# A nanobody against acyl carrier protein

The target was acyl carrier protein, a small acidic protein that carries growing acyl chains during biosynthesis.

Target sequence: MERAEIISQILAILEDVAEVSPEDVNENSVLMDDLDLSSMEILTIVADLEETFGLRIPEKELRNFVTIGDLVDYLAANAG

Starting nanobody: EVQLVESGGGLVQAGGSLRLSCVASGIHIEGRPLAWYRQPPGNERDWVATIHGALTVAADSVKGRFTVSRDNAKNTLYLQMNSLEPEDTATYYCWDRGDKIWGQGTLVTVSS

The two are predicted to dock like this:
Amino acid sequence: MERAEIISQILAILEDVAEVSPEDVNENSVLMDDLDLSSMEILTIVADLEETFGLRIPEKELRNFVTIGDLVDYLAANAG
Amino acid sequence: EVQLVESGGGLVQAGGSLRLSCVASGIHIEGRPLAWYRQPPGNERDWVATIHGALTVAADSVKGRFTVSRDNAKNTLYLQMNSLEPEDTATYYCWDRGDKIWGQGTLVTVSS
């Protein structure tokens, strides 16, 4: 799966869940610090990603998702 | 009820151009994340391009050849396809991320 497709899905989910403008975000953006996401918002985003990509993300992987790039790396390796 | 209806598909020679339309009803498309996907015969549905607000992004295989756009007044999403290749043969679908609704698709056949 192309990284650009994955990024476009993440940006849409971020706007929907947390009202984050897609123009203000890049792969280096830190989910909690830069985007001010709560743990609950991150869990909601992960659940939407699981549904979108038809996969399950083990809970142990959640601790590894610090930046948007971490999400993209995981999905690129595991969704396709 | 949200509905998406694609049109504009057909038979075209390699190197030709075609513009697909996706008319939406039940939602206003302005600003929404909308996408084009395509399903080649006997294959899975592949991402083509996304428009989200002012941002557009396209798959590497169509970059520079396909352009996604929208006309808010007509509530219509477009895909301009130039320099068509036989590998572009597929049923093309529009997709609304917000409600997770697919259109019914429009067939594009590119002959050599």
């Amino acid at each position: 799966m192309e990284r650009a497709e994955i990024i476009s899905q993440i940006l849409a989910i971020l706007e929907d869940v947390a009202e984050v403008s897609p123009e203000d975000v890049n792969e280096n953006s830190v989910l909690m610090d830069d985007l001010d996401l709560s743990s609950m918002e991150i869990l909601t985003i992960v659940a939407d990603l699981e549904e979108t990509f038809g996969l399950r993300i083990p809970e142990k992987e959640l601790r590894n998702f610090v930046t948007i790039g971490d999400l993209v790396d995981y999905l690129a390796a595991n969704a396709g | 009820e949200v509905q998406l209806v694609e049109s504009g598909g057909g038979l075209v020679q390699a190197g030709g151009s075609l513009r697909l339309s996706c008319v939406a009803s039940g939602i206003h498309i302005e600003g929404r994340p909308l996408a084009w996907y395509r399903q080649p015969p006997g294959n899975e549905r592949d991402w083509v391009a996304t428009i989200h607000g002012a941002l557009t992004v396209a798959a590497d295989s169509v970059k520079g050849r396909f352009t996604v756009s929208r006309d808010n007044a007509k509530n219509t999403l477009y895909l301009q396809m130039n320099s068509l290749e036989p590998e572009d043969t597929a049923t093309y679908y529009c997709w609304d991320r917000g409600d997770k609704i697919w259109g019914q698709g429009t067939l594009v056949t590119v002959s050599s």

The site was mostly helical, with target S8, L11, A12 and P22 lying among acidic residues such as E2, E5, E15 and E23. Numbering is sequential along each chain and follows no antibody scheme, and residues belong to the binder unless marked as the target's. Every structure was computed, and every statement about binding came from those models, with no measurement behind it. Each variant was made from the current lead, initially the starting nanobody, and compared with it.

## The CDR loops around target A12

The first variant combined H52I and V57N in CDR2 with R97Y in CDR3. H52 had rested against target L11, A12 and P22 and hydrogen-bonded to E15, while V57 grazed target A4 and S8. R97 had lain over target A12 and I13, with a hydrogen bond to Q9 and a salt bridge to D48. Predicted affinity decreased sharply. No reliable pose emerged, perhaps because both loops gave up polar contacts at once.

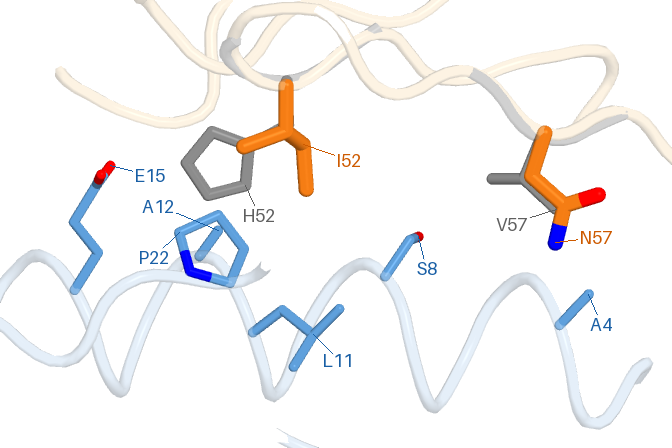
H52I and V57N on the earlier design's pose, with old side chains gray, new ones orange, and target residues including S8, A12 and E15 blue. The close-ups each come from a single predicted structure, whose polar contacts are dashed; the description keeps to bonds found in a majority of the models.

P33S changed a CDR1 proline that sat against target A12, and G53R a CDR2 glycine with no lasting contact. The result was a large decrease in predicted affinity. The nanobody could not be placed with confidence; losing the proline's rigid, nonpolar ring may have contributed.

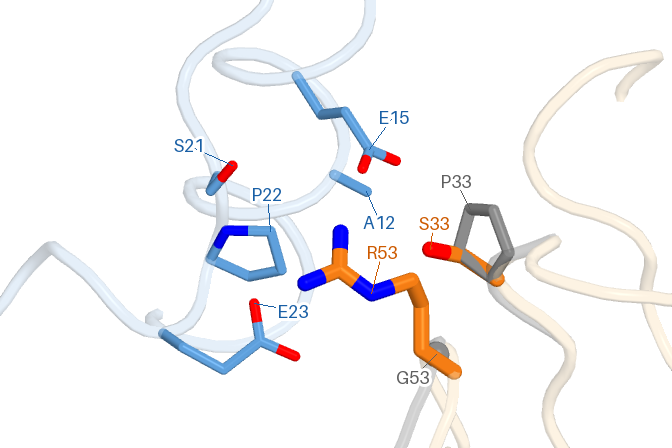
G53R and P33S overlaid on the earlier pose, near target A12, E15 and P22.

Next, P33F and R97T replaced residues that both touched target A12, the arginine also pairing with target D48. Predicted affinity fell steeply, and the binding mode was unresolved. Phenylalanine may have been too bulky for the proline's place, and threonine too short to cover what arginine had.

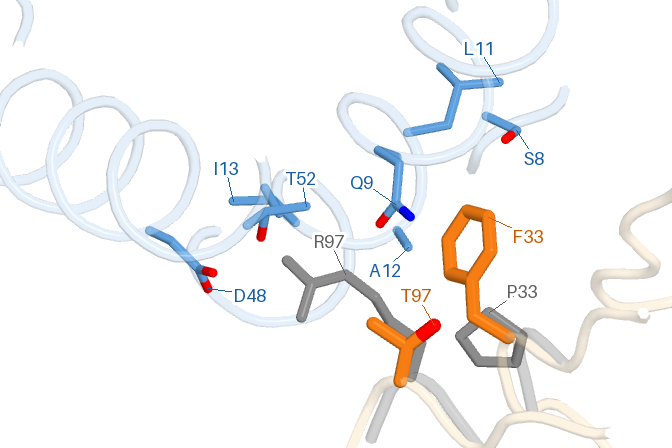
R97T and P33F on the earlier pose, with target Q9, A12, I13 and D48.

H52V and R97H altered the partners of target E15 and D48, while A59R changed a CDR2 alanine that skimmed target E2. Predicted affinity was essentially unchanged, and the mutations were not kept. V52 preserved the histidine's packing without its hydrogen bond, H97 still covered target A12 and I13, and R59 formed a salt bridge with target E2. W47 and V57 gained packing, but the links from Y37, W95 and K100 to target E5, Q9 and E51, respectively, disappeared. Gains and losses plausibly cancelled.

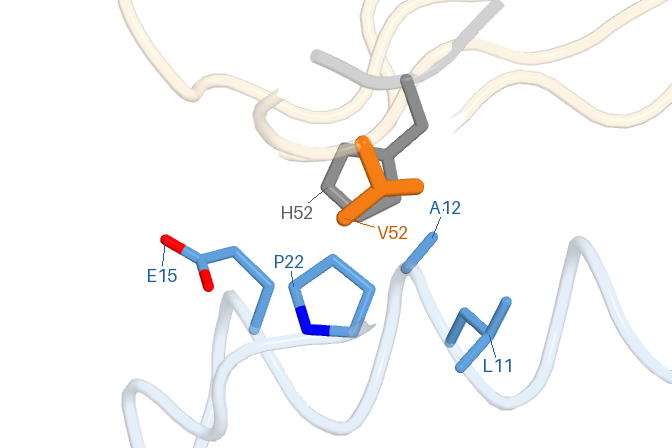
H52V beside target L11, A12, E15 and P22.

H52K replaced the histidine bonded to target E15, and W95Y a CDR3 tryptophan lying against target Q9. Predicted affinity decreased greatly, with no dependable pose. Although lysine could in principle pair with a glutamate, its flexible, charged chain may have suited the adjoining nonpolar patch poorly.

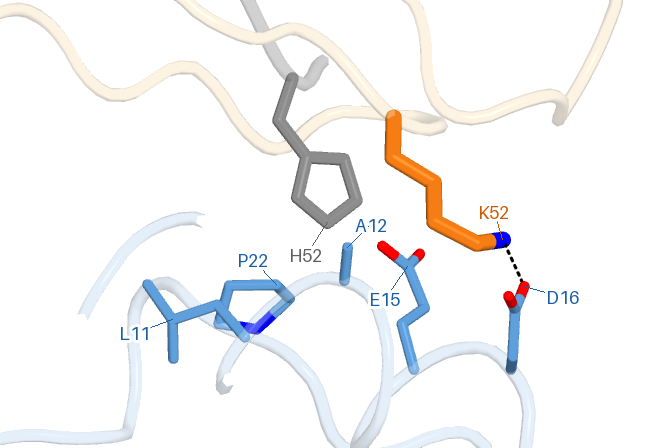
H52K among target L11, A12, E15, D16 and P22.

In CDR2, T50L and V57E changed a threonine resting on target S8 and a valine lightly touching target A4 and S8. A large drop in predicted affinity followed. The model settled on no clear arrangement, but leucine may have crowded the helix, and glutamate brought negative charge toward an acidic surface.

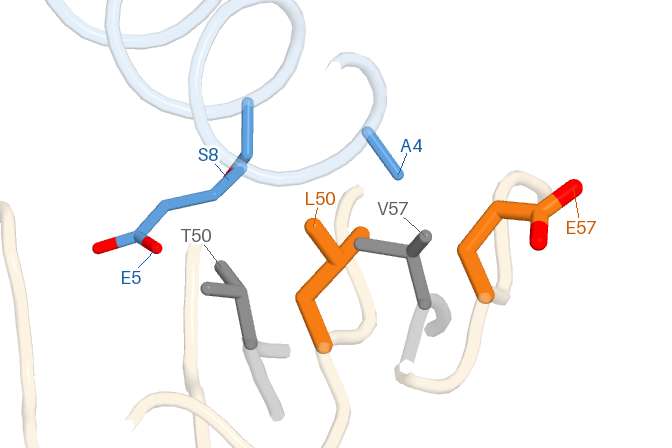
T50L and V57E facing target A4, E5 and S8.

H52K and R97Y, at the contacts with target E15 and D48, were then joined by L55F, at a CDR2 leucine that lay against target P22 and E23. Predicted affinity decreased steeply. Without a trustworthy pose, the loss could not be traced to any one mutation.

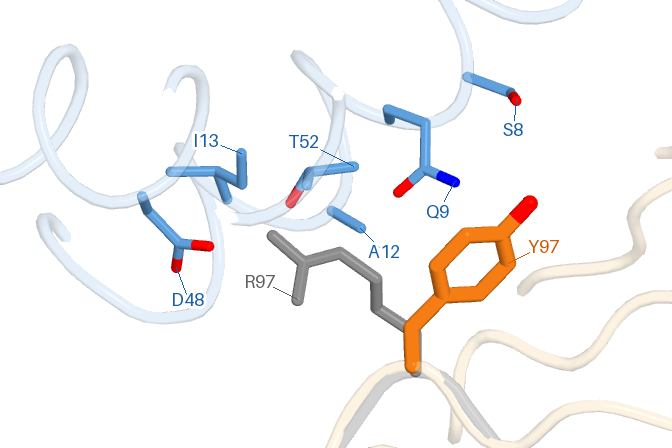
R97Y superposed on the earlier pose, near target Q9, A12 and D48.

## CDR2 and CDR3 along the target helix

The next variant carried V57N, A58Y and G98K. V57 had only brushed target A4 and S8, and neither A58 in CDR2 nor G98 in CDR3 had a steady partner. Predicted affinity increased, and this variant became the current lead. N57 hydrogen-bonded to target S8, Y58 grazed target E2 and A4, and K98 just reached target D16. A polar partner for the serine and extra positive charge may both have helped, though their effects were not separated.

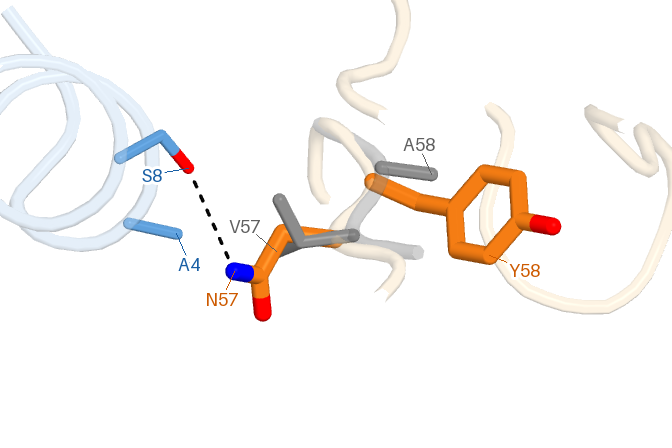
V57N and A58Y beside target A4 and S8.

On that background, H52I removed the histidine that touched target A12, E15 and P22, and G53R gave its uninvolved neighbour a long side chain. Predicted affinity dropped far below that of the current lead. No convincing complex was found; losing the hydrogen bond to target E15 without compensation was one possible cause.

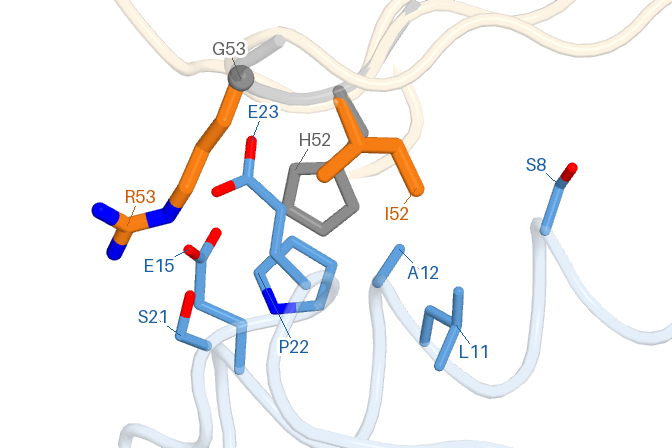
H52I and G53R on the earlier pose, with target L11, A12, E15 and P22.

G53R was then paired with R97Y. G53 had no stable contact, whereas R97 hydrogen-bonded to target Q9 and T52, covered A12 and I13, and paired with D48. Predicted affinity increased greatly, and both mutations passed into the current lead. R53 made a salt bridge with target E15 and leaned on P22, while Y97 lay against target Q9 and A12. Y37 lost a hydrogen bond to target Q9, and H52 its packing on target A12. The new charge pair and aromatic packing apparently outweighed the lost contacts. Both mutations had appeared in poorly ranked variants, always alongside a change to P33 or H52, so their benefit may depend on those residues or on each other.

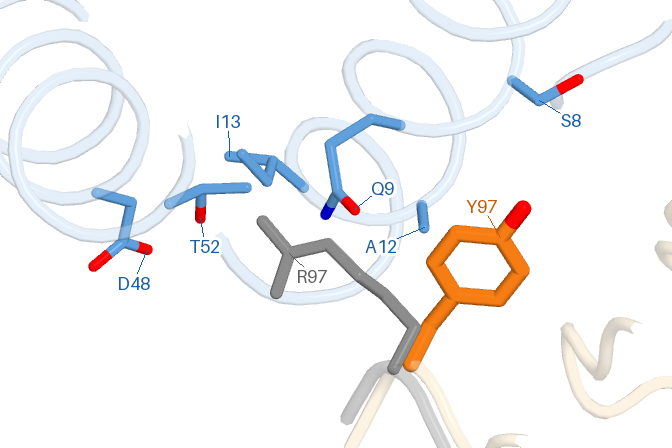
R97Y among target Q9, A12, I13, D48 and T52.

## CDR1 and CDR2 around target E15 and P22

G31K, H52I and L55W came together. G31 in CDR1 had skimmed target E15, H52 had hydrogen-bonded to it, and L55 now only grazed target L11 and P22. There was a large decrease in predicted affinity. K31 remained marginal, I52 covered target L11, A12, E15 and P22, and W55 lay against target S8, L11 and P22. N57 gained hydrogen bonds and K98 packing, but position 52 lost its hydrogen bond and R53 came away from target P22. The added contacts seemingly could not replace the arrangement of H52 and R53.

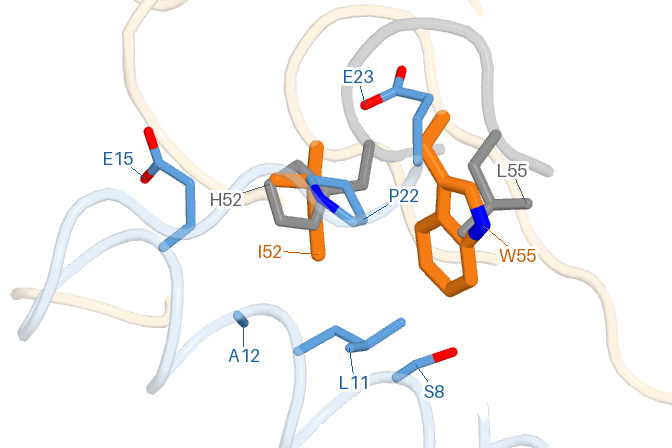
H52I and L55W near target S8, L11, E15 and P22.

T50N changed the threonine against target S8, and R53H the arginine engaging target E15 and P22. Predicted affinity fell sharply, leaving the pose uncertain. Histidine is shorter than arginine and mostly neutral, so it probably could not sustain the salt bridge, although T50N may also have mattered.

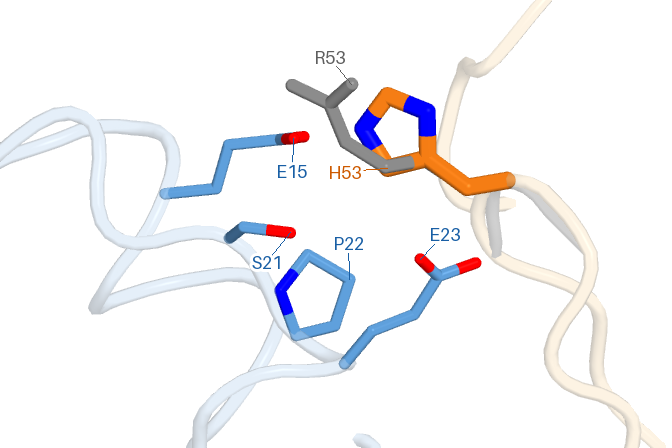
R53H overlaid on the earlier pose, beside target E15, S21, P22 and E23.

Another variant combined P33S, A54S and D99L. P33 had rested on target A12, A54 in CDR2 had brushed target E23, and D99 in CDR3 had no regular contact. Predicted affinity decreased. S33 hydrogen-bonded to target E15 and S54 to target E23, while L99 stayed uninvolved. H52 left target E15 and gained packing on S8 and A12, Y37 bonded to target Q9, and R53 lost its hold on target P22. The serines may have made their bonds at the expense of a more favorable CDR2 arrangement.

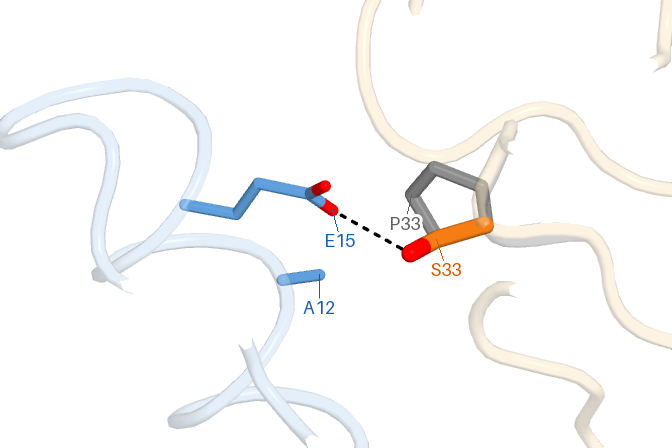
P33S with target A12 and E15.

P33S was also tried with L55W, changing the proline on target A12 and the leucine at the edge of target L11 and P22. This brought a steep decrease in predicted affinity and no credible pose. A looser CDR1 and a bulkier CDR2 could each have disturbed the fit.

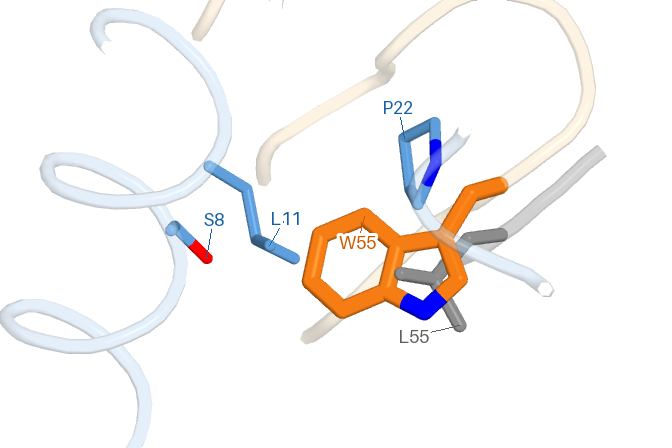
L55W beside target S8, L11 and P22.

G31K and A54S altered small residues in faint contact with target E15 and E23, respectively. Predicted affinity decreased greatly, and the nanobody had no well-defined position. Such marginal contacts did not explain the loss, though glycine may allow a loop shape that lysine disfavors.

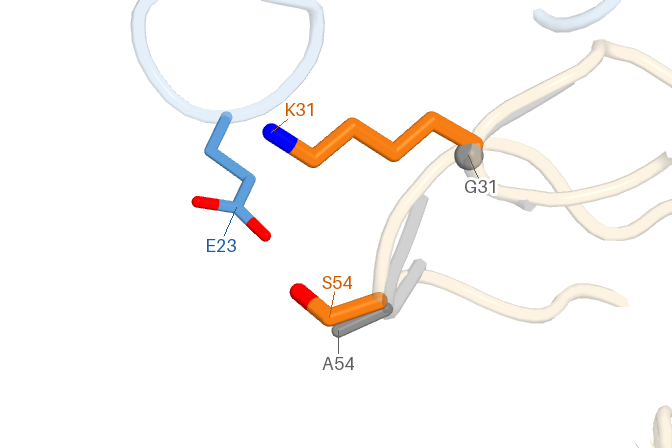
A54S and G31K on the earlier pose, with target E23.

I29L changed a CDR1 residue without a steady contact, while H52K replaced the histidine against target L11, E15 and P22. Predicted affinity dropped sharply. The complex was unresolved, as in every variant containing K52, which suggested that lysine was a poor substitute for the ring, although it was never tested alone.

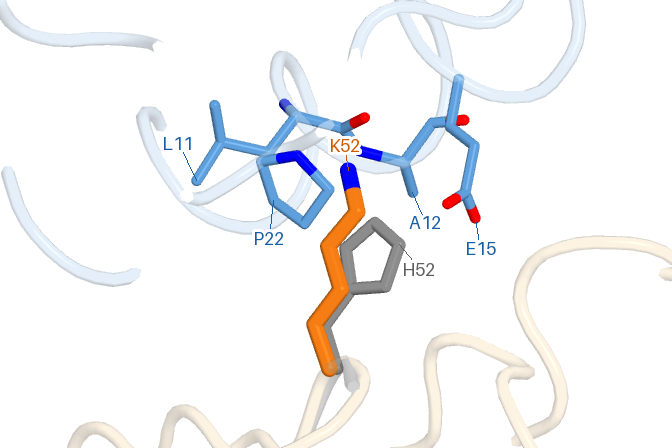
H52K superposed on the earlier pose, among target L11, A12, E15 and P22.

L34I, at a CDR1 position with no lasting target contact, accompanied L55W, at the leucine grazing target L11 and P22. The decrease in predicted affinity was large, and no reliable pose emerged. Every variant with an aromatic residue at position 55 had fared badly, hinting at a size limit, but L34I might also have altered the nanobody's own packing.

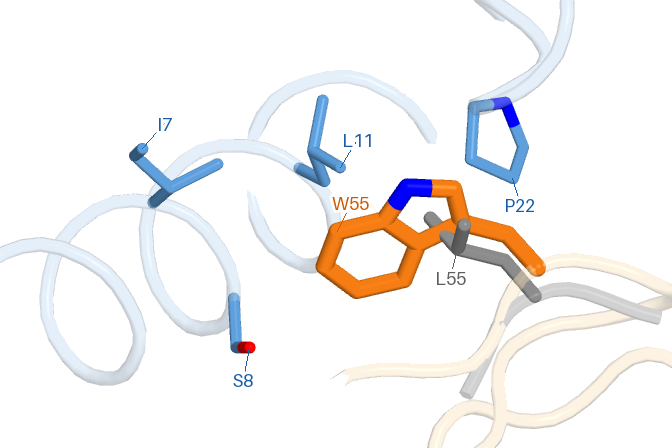
L55W near target I7, S8, L11 and P22.

## The interface as a whole

The best design carried G53R, V57N, A58Y, R97Y and G98K. Its predicted affinity was far higher than that of the starting nanobody, and its interface was modelled with confidence.

Final nanobody: EVQLVESGGGLVQAGGSLRLSCVASGIHIEGRPLAWYRQPPGNERDWVATIHRALTNYADSVKGRFTVSRDNAKNTLYLQMNSLEPEDTATYYCWDYKDKIWGQGTLVTVSS

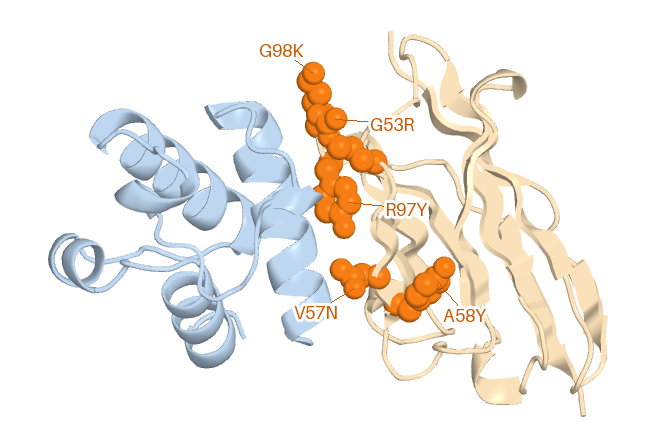
The whole final complex, with the target pale blue, the binder pale orange and side chains that differ from the start as orange spheres.

The predictions favored a binder that packed closely along the target helix and met the surrounding glutamates with polar or basic groups. At the centre, that meant compact P33 on target A12, small T50 on target S8, and the Y97 ring over target Q9 and A12. H52 combined packing on target L11 and P22 with a hydrogen bond to E15, and the long, positive R53 paired with the same glutamate. Further out, framework Y37 hydrogen-bonded to target E5, W47 covered target A4 and E5, and D60 made a backbone hydrogen bond with target E2 despite their like charges. K100 in CDR3 paired with target E51. N57, Y58 and K98 were favored as a group, although none held a firm contact in the final model.

The predictions argued against replacing P33 or T50, shortening R53, and placing lysine at 31, lysine or isoleucine at 52, an aromatic ring at 55 or glutamate at 57. Valine at 52 was tolerated in one combination. All these preferences were inferred from mutations made in groups. Neither extra positive charge nor extra contact was enough to raise predicted affinity, and the increases came with P33, T50 and H52 left in place.